# Mutating an antibody Fv against an Aha1-like protein

The starting design was an antibody Fv modelled against the Activator of Hsp90 ATPase homolog 1-like protein from Bacteroidota. All structures and binding effects here are predictions, not experimental findings.

Target sequence: MTKKNLSLSISVNASANEAIKKISQVSKWWAKKVKGKSVKLNDKFTVVFGETFVDFQITEFVPNKKVVWLVTDCNLHWINNKKEWNNTEVVFEISSVKGKTKIDFTHIGLTPAAECYEDCKIGWTEHITDSLVKFIEKGKGKPQ

Starting design: VH: EVQLVESGGGLVQPGGSLRLSCAASGYTFTTYSIHWVRQAPGKGLEWIGGILLLIESGIFSPKFKGRFTISADTSKNTAYLQMNSLRAEDTAVYYCARGKFGRAIDYWGQGTLVTVSS VL: DIQMTQSPSSLSASVGDRVTITCRASSSGVGDFLHWYQQKPGKAPKLLIYSVDELQSGVPSRFSGSRSGTDFTLTISSLQPEDFATYYCQQSFFRSTFGQGTKVEIK

Predicted structure:
């Protein structure tokens, strides 16, 4: 608890329903190669970036409000602790603020103590604040 | 019009220090990254490091860690490269450059020459 | 860090020739983080292709990029007088590295 989980906040010009629906379309804003389903509670999916993979299960889903992706396995190929994301959680929380939709992103367990922290912070920041925002508002993201 | 203007280059003795500045204009400074890339005379391009300005967080080539640091003043739309313990092999043109998504560099400054010579 | 080995180091070609330049990554971990630049003498580099095959705005369509495994290729389908320059690839999987460059000269 002495280290803060990576968190990011964005505001989008879209409804909460559209925002959470677009978040679920992982292949449109994050990874071109996605296996499985990423829409509803208990769905299992894998994102693939070359030699890197991350397996997820959706463990919490509250319509228009919240979705949680539990990391069940991974291979972060470029670091020594290749399983570092295991049992961490990616959390999206949706709220309304001043006529716009706010999305609060948190990666629980990804803290400055992590080997990948600086790299993963840059990667998440680019995808969340640029790719996802563009996908939600303009229909075209920048999956890698 | 996106513009990046480097300044602060010049002649410096070995062991000396120099700070380069990169003034950015024509775009929202905090929504892109800034990178420093150098090119020794007659040689190829060498990436030094970059800073993602939205979160003021950066990554660096291991080669320069401990001698070079990158910083920014977002109130002035300016990035900096602090170079310490300079050596003759640091003689190069130093470019500041704008990184878009995926850290591809879509705009380059014209470069500033740093000469390290006794 | 991922190393990029660029080949050839130089080539001579005539206007109208098809030119190919290759960069090989030391790891498939590079993914799609591969970009191509053109640099003319005394000038800053210019982005041509990003993310393997995406053409930068304002770049002529005679430039294209492709990959096969860890081999990335820049192709100029019909060389023009303004294309005589040095070309670099860049991988940007976090810590960037450049290839050593390919000089394209007039035959």
């Amino acid at each position: 608890m002495t280290k803060k989980n990576l968190s990011l906040s964005i505001s989008v010009n879209a409804s909460a329903n559209e925002a959470i629906k677009k978040i679920s379309q992982v292949s449109k804003w994050w990874a071109k190669k996605v296996k499985g389903k990423s829409v509803k509670l208990n769905d299992k999916f894998t994102v693939v970036f070359g030699e890197t993979f991350v397996d997820f299960q959706i463990t919490e889903f509250v319509p228009n409000k919240k979705v949680v992706w539990l990391v069940t396995d991974c291979n972060l190929h470029w670091i020594n602790n290749k399983k570092e994301w295991n049992n961490t959680e990616v959390v999206f929380e949706i709220s309304s603020v001043k006529g716009k939709t706010k999305i609060d992103f948190t990666h629980i367990g990804l803290t400055p103590a992590a080997e990948c922290y600086e790299d993963c912070k840059i990667g998440w920041t680019e995808h969340i604040t640029d790719s996802l925002v563009k996908f939600i508002e303009k229909g075209k993201g920048k999956p890698q | 019009e996106v513009q990046l203007v480097e300044s602060g280059g010049g002649l410096v003795q070995p062991g000396g220090s120099l700070r380069l500045s990169c003034a950015a204009s024509g775009y929202t400074f905090t929504t892109y990254s800034i990178h420093w890339v150098r090119q020794a005379p007659g040689k190829g391009l060498e990436w030094i490091g970059g800073i993602l300005l939205l979160i003021e967080s950066g990554i660096f080539s291991p080669k320069f860690k401990g001698r070079f640091t990158i910083s920014a003043d977002t109130s002035k739309n300016t990035a900096y490269l602090q170079m310490n313990s300079l050596r003759a092999e640091d003689t190069a043109v130093y470019y500041c450059a704008r990184g878009k998504f995926g850290r591809a560099i879509d705009y380059w400054g014209q470069g500033t020459l740093v000469t390290v010579s006794s | 860090d991922i190393q990029m080995t660029q080949s050839p180091s130089s080539l001579s070609a005539s206007v109208g020739d098809r030119v190919t330049i290759t960069c090989r990554a030391s790891s498939s971990g590079v993914g799609d983080f591969l970009h191509w630049y053109q640099q003319k003498p005394g000038k800053a580099p210019k982005l041509l292709i990003y993310s393997v095959d995406e053409l930068q705005s304002g770049v002529p369509s005679r430039f294209s990029g492709s990959r096969s495994g860890t081999d990335f290729t820049l192709t100029i389908s019909s060389l023009q007088p303004e294309d005589f320059a040095t070309y670099y690839c860049q991988q940007s999987f976090f810590r960037s590295t450049f290839g050593q460059g390919t000089k394209v000269e007039i035959k």

Numbering is sequential along each chain. Binder residues are labelled heavy or light; all others belong to the target.

Heavy CDR-H2 and CDR-H3 lay along a helical surface spanning Glu118 to Asp130. Light CDR-L1 reached Lys32, Glu51 and Gln144 in loops, while CDR-L3 met His77, Trp78 and Asp119.

## Round 1: light Gly29Asp and Phe33Asn

In CDR-L1, light Gly29 grazed Glu51 and His77, and light Phe33 lay against Gln144. Against the starting design, the Gly29Asp/Phe33Asn variant was predicted to bind better and became the parent sequence.

Light Asp29 hydrogen-bonded to His77 and the Glu51 backbone, and light Asn33 to Gln144. Polar side chains probably suited these polar loops. Heavy Lys100 also gained a salt bridge with Asp130.

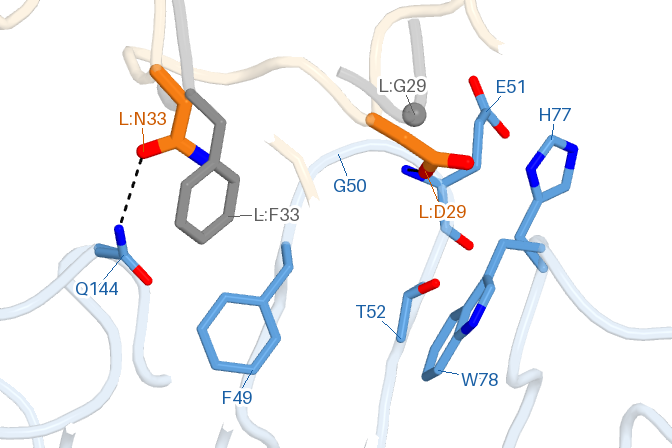
Light Gly29Asp and Phe33Asn near Glu51, His77 and Gln144, with old side chains gray, new ones orange and target residues blue. These views use one predicted model apiece and draw its polar contacts as dashes; the text follows the consensus of the predictions, so the two can differ.

## Round 2: heavy Gly102Ala and light Phe93Ile

Heavy Gly102 in CDR-H3 made a backbone hydrogen bond to Gln144, and light Phe93 in CDR-L3 rested on Trp78. The change to alanine and isoleucine, respectively, was predicted to destabilize binding strongly.

Heavy Ala102 touched Gln144 without the hydrogen bond, and light Ile93 left Trp78. Either loss could have mattered.

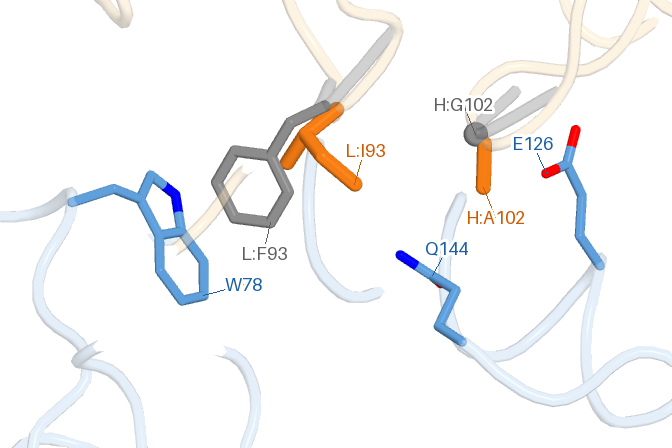
Heavy Gly102Ala and light Phe93Ile with Trp78, Glu126 and Gln144.

## Round 3: heavy Phe101Val, light Phe94Leu and Arg95Tyr

Heavy Phe101 contacted Ile122 and bonded to Glu126 through its backbone. Light Phe94 lay against Trp78 and Asp119, and light Arg95 formed a salt bridge with Asp119. With all three mutations, predicted binding weakened sharply.

Heavy Val101 preserved the earlier contacts, while light Leu94 retained only Trp78. Light Tyr95 touched Asp119 but could not balance its charge, a plausible cost.

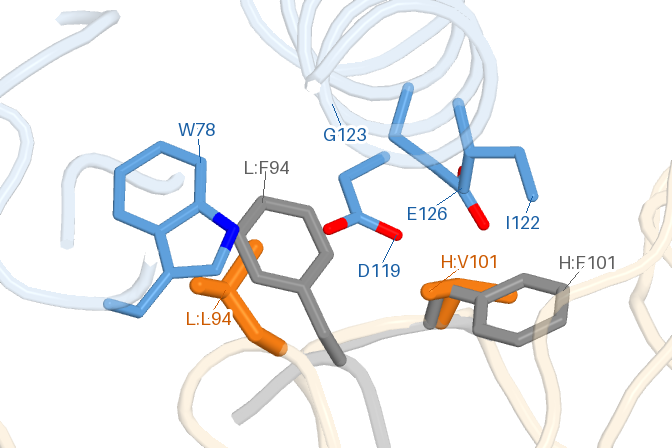
Heavy Phe101Val and light Phe94Leu with Trp78, Asp119, Ile122 and Glu126.

## Round 4: light Ser28Leu and Arg95Ala

Light Ser28 hydrogen-bonded to Glu51, and light Arg95 paired with Asp119. Compared with the parent sequence, the Ser28Leu/Arg95Ala variant had inferior predicted binding.

Light Leu28 merely leaned on Glu51, and light Ala95 made no lasting contact. Both acidic residues lost polar partners, which probably contributed, as may the loss of heavy Lys100's salt bridge.

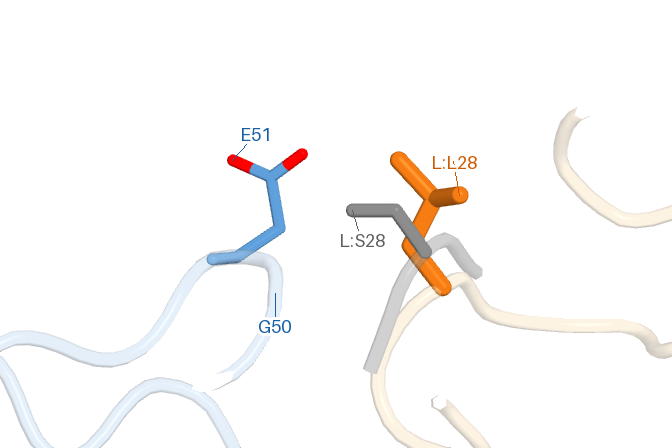
Light Ser28Leu beside Gly50 and Glu51.

## Round 5: heavy Ser57Asn, Ile59Asp and Phe101Leu

Heavy Ser57 hydrogen-bonded to Glu118 and Lys121, heavy Ile59 touched Asp119 and Ile122, and heavy Phe101 met Ile122 and Glu126. The computed verdict on the three mutations was a large loss of binding.

The variant could not be placed reliably, so its contacts were unknown. An aspartate near Glu118 and Asp119 might have been repelled, but this was conjecture.

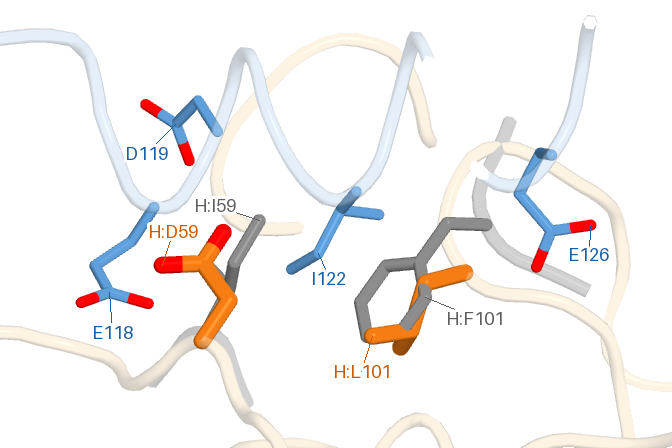
Heavy Ile59Asp and Phe101Leu with Glu118, Asp119, Ile122 and Glu126.

## Round 6: heavy Lys100Leu, Gly102Phe and Arg103Glu

Heavy Lys100 paired with Asp130 but sat near the like-charged Lys134. Heavy Gly102 bonded to Gln144, and heavy Arg103 to the Lys142 backbone. With these CDR-H3 mutations, predicted binding improved, and the variant became the parent sequence.

Heavy Leu100 settled against Glu126. Heavy Phe102 covered Gly123, His127 and Gln144 and made a backbone hydrogen bond to Glu126. Heavy Glu103 formed a salt bridge with Lys142, despite lying near Asp130. Broader packing and better charge matching to the target's lysines probably helped together.

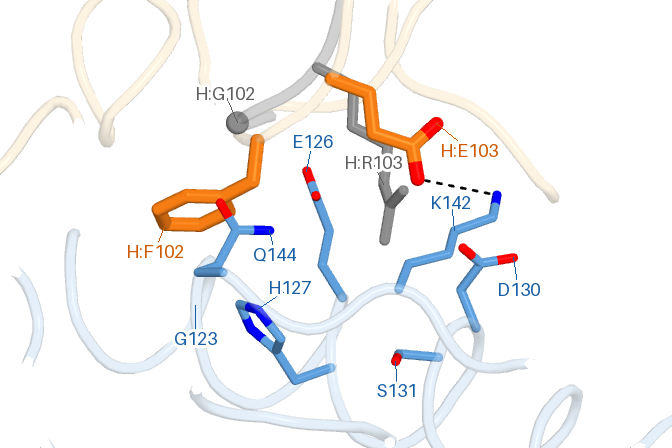
Heavy Gly102Phe and Arg103Glu with Gly123, Glu126, His127, Lys142 and Gln144.

## Round 7: heavy Leu54Asp, light Asp29His and Asn33Ser

Heavy Leu54 in CDR-H2 rested on Thr129. Light Asp29 bonded to Glu51 and Thr52 and touched His77, while light Asn33 bonded to Gln144. The triple variant was predicted to bind far more weakly than the parent sequence.

Light His29 made extensive contacts, now including Phe49, and light Ser33 kept the Gln144 bond. However, heavy Asp54 only grazed the helix, and heavy Phe102 lost its bond to Glu126. These losses may have outweighed the additions.

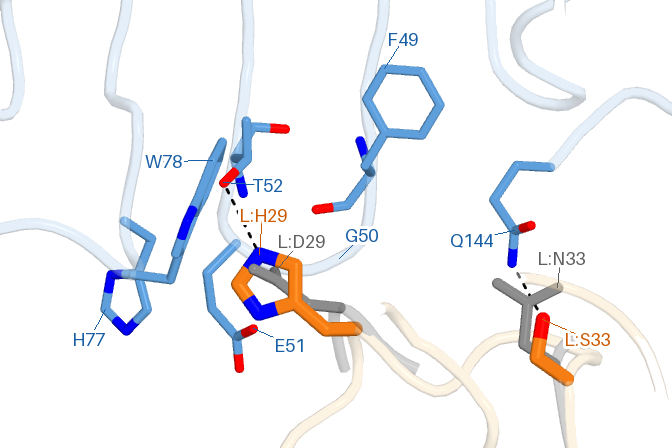
Light Asp29His and Asn33Ser with Phe49, Glu51, Thr52, His77 and Gln144.

## Round 8: heavy Ile59Asn, light Asp29Asn and Phe94Met

Heavy Ile59 touched Glu118, light Asp29 engaged Glu51, Thr52 and His77, and light Phe94 met Trp78 and Asp119. Mutating all three was predicted to be strongly destabilizing for binding.

Heavy Asn59 bonded to Asp119 and touched Ile122, and light Met94 kept the old contacts. Light Asn29 retained only the Glu51 backbone bond, suggesting that the carboxylate had helped to anchor CDR-L1.

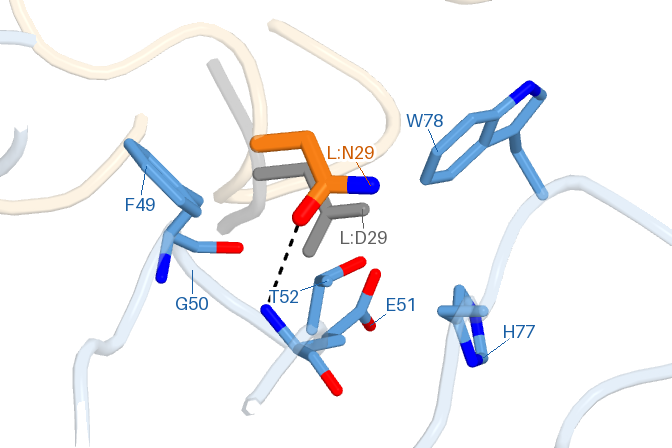
Light Asp29Asn with Glu51, Thr52 and His77.

## Round 9: heavy Leu54Arg and Glu103Leu

Heavy Leu54 lay on Thr129, and heavy Glu103 paired with Lys142 close to Asp130. With arginine and leucine in their places, modelled binding weakened.

Heavy Arg54 added a hydrogen bond to Thr129, while heavy Leu103 touched Lys142 without a salt bridge. That charge pair may have been worth more than the new bond and the relief from Asp130.

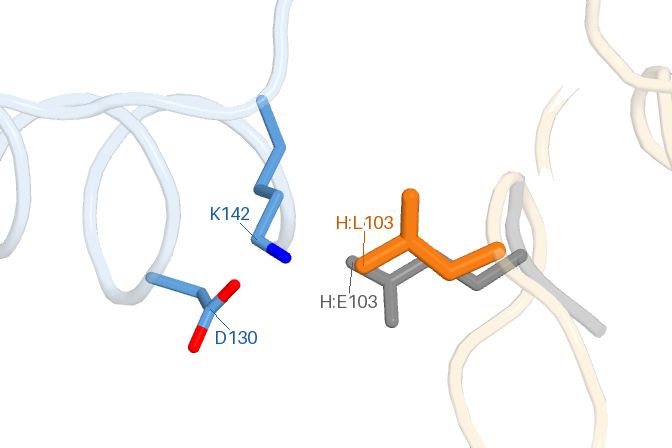
Heavy Glu103Leu with Asp130 and Lys142.

## Round 10: heavy Leu54Met and light Ser28Phe

Heavy Leu54 contacted Thr129, and light Ser28 bonded to the Glu51 backbone. Beside the parent sequence, the Leu54Met/Ser28Phe variant showed far inferior predicted binding.

Heavy Met54 only skimmed Thr125 and Thr129, and light Phe28 exchanged the hydrogen bond for contact with Gly50. Looser helix packing and the missing hydroxyl were both plausible causes.

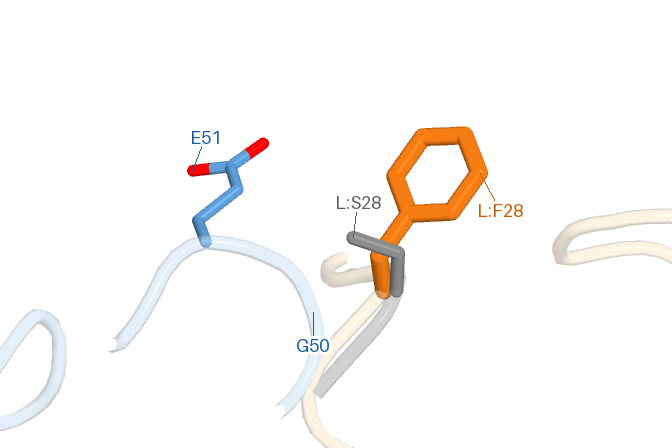
Light Ser28Phe beside Gly50 and Glu51.

## Round 11: heavy Ser33Gly, Gly58Ala and light Phe94Ser

Heavy Ser33 in CDR-H1 had no lasting target contact, heavy Gly58 brushed Glu118 and Ile122, and light Phe94 lay against Trp78 and Asp119. The computed verdict on these mutations was stabilizing for binding, and all three entered the parent sequence.

Heavy Gly33 and light Ser94 made no stable contact, and heavy Ala58 grazed Glu118. Heavy Ile59 regained Ile122, and light Phe93 moved from Trp78 to Phe49. The loops may have seated better, but the contacts did not clearly explain the gain.

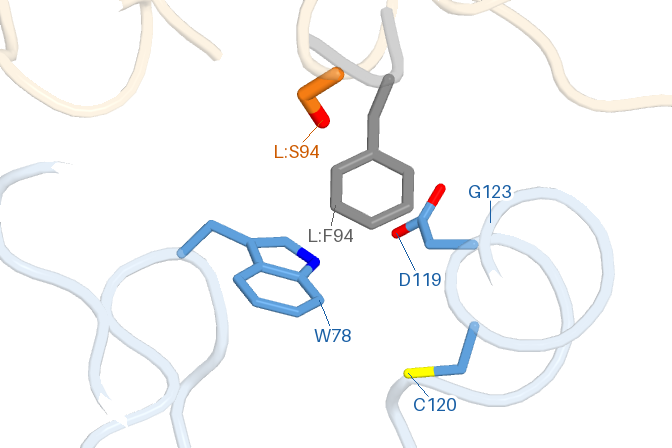
Light Phe94Ser with Trp78, Asp119 and Gly123.

## Round 12: heavy Leu100Met, light Asp32Pro and Phe93Tyr

Heavy Leu100 touched Glu126 and Asp130, light Asp32 paired with Lys32, and light Phe93 rested on Phe49. With the three mutations, predicted binding declined.

Heavy Met100 kept only Glu126, while light Tyr93 stayed on Phe49. Light Pro32 touched Lys32 and Gln144 but lacked the charge for a salt bridge, a likely cost. Light Asn33 also lost its Gln144 bond.

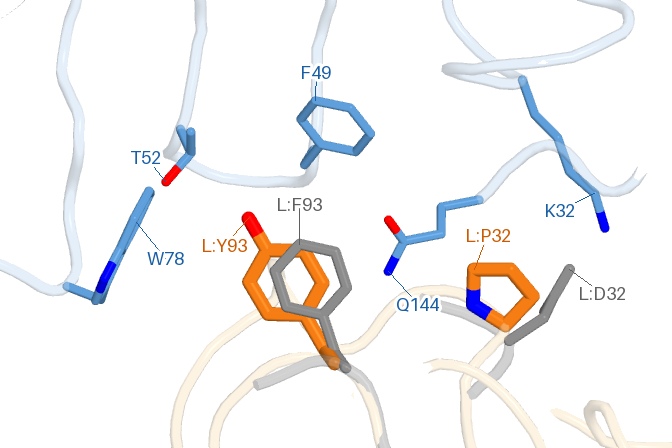
Light Phe93Tyr and Asp32Pro with Lys32, Phe49 and Gln144.

## Round 13: light Asp32Glu and Phe93Ile

Light Asp32 paired with Lys32, and light Phe93 contacted Phe49. Predicted binding of the Asp32Glu/Phe93Ile variant was about the same as that of the parent sequence, which was retained.

Light Glu32 preserved the salt bridge, while light Ile93 left Phe49 and grazed Gln144. The ring seemed dispensable here, casting suspicion on heavy Gly102Ala in round 2, although the backgrounds differed.

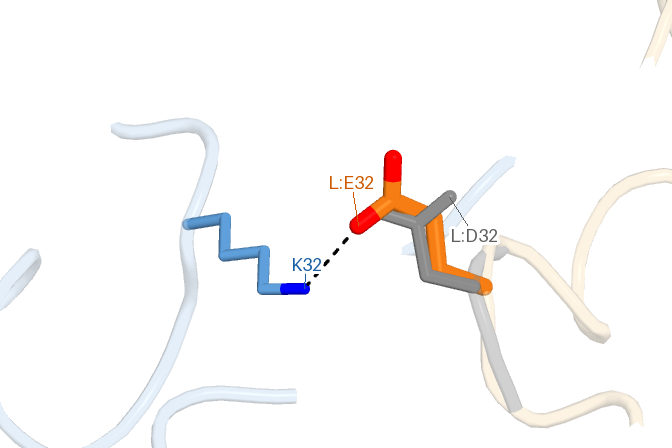
Light Asp32Glu beside the target's Lys32.

## Round 14: heavy Leu54Pro, Ser57Gly and Phe102Tyr

Heavy Leu54 rested on Thr129, heavy Ser57 brushed Lys121 and Ile122, and heavy Phe102 spanned Gly123, Glu126, His127 and Gln144. Together, the mutations were predicted to destabilize binding severely.

Heavy Tyr102 kept those contacts, and heavy Gly57 still grazed Ile122. Heavy Pro54 lost Thr129 and may have distorted CDR-H2, making it the likeliest cause.

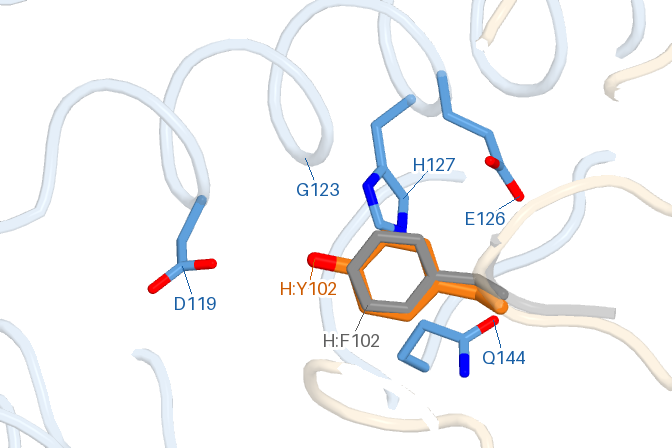
Heavy Phe102Tyr with Gly123, Glu126, His127 and Gln144.

## The resulting design

The best design came from round 11. It carried heavy Ser33Gly, Gly58Ala, Lys100Leu, Gly102Phe and Arg103Glu, and light Gly29Asp, Phe33Asn and Phe94Ser. It was predicted to bind far better than the starting design, with a confidently modelled interface.

Final sequence: VH: EVQLVESGGGLVQPGGSLRLSCAASGYTFTTYGIHWVRQAPGKGLEWIGGILLLIESAIFSPKFKGRFTISADTSKNTAYLQMNSLRAEDTAVYYCARGLFFEAIDYWGQGTLVTVSS VL: DIQMTQSPSSLSASVGDRVTITCRASSSDVGDNLHWYQQKPGKAPKLLIYSVDELQSGVPSRFSGSRSGTDFTLTISSLQPEDFATYYCQQSFSRSTFGQGTKVEIK

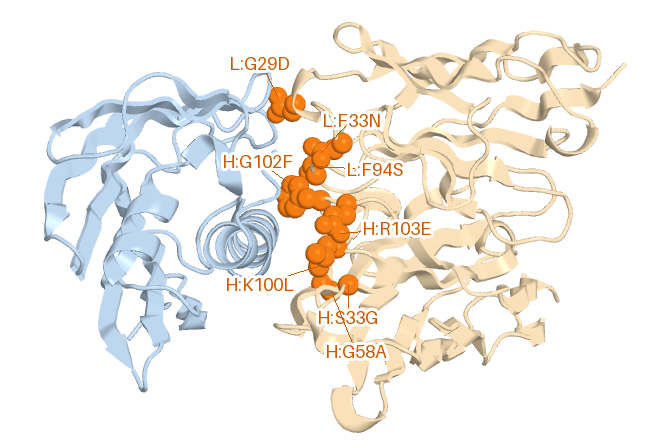
The final complex, with the target pale blue, the binder pale orange and side chains differing from the start as orange spheres.

## What the predictions favored

Every round combined mutations, so individual preferences remained inferences. Along the helical surface from Glu118 to Asp130, the predictions favored hydrophobic packing: leucines at heavy 52, 54 and 100, isoleucines at heavy 55 and 59, and phenylalanines at heavy 101 and 102, whose backbones also bonded to Glu126.

Around this core, they favored matched charges: heavy Glu103 for Lys142, an acid at light 32 for Lys32, and light Arg95 for Asp119. The polar loops suited light Asp29 at Glu51 and Thr52, and light Asn33 at Gln144. Light 93 and 94 did not appear to require aromatic rings.

The changes to avoid were those recurring in variants with weaker predicted binding: replacing heavy Leu54 or light Asp29, removing those three salt bridges, and placing bulky hydrophobic residues at light 28.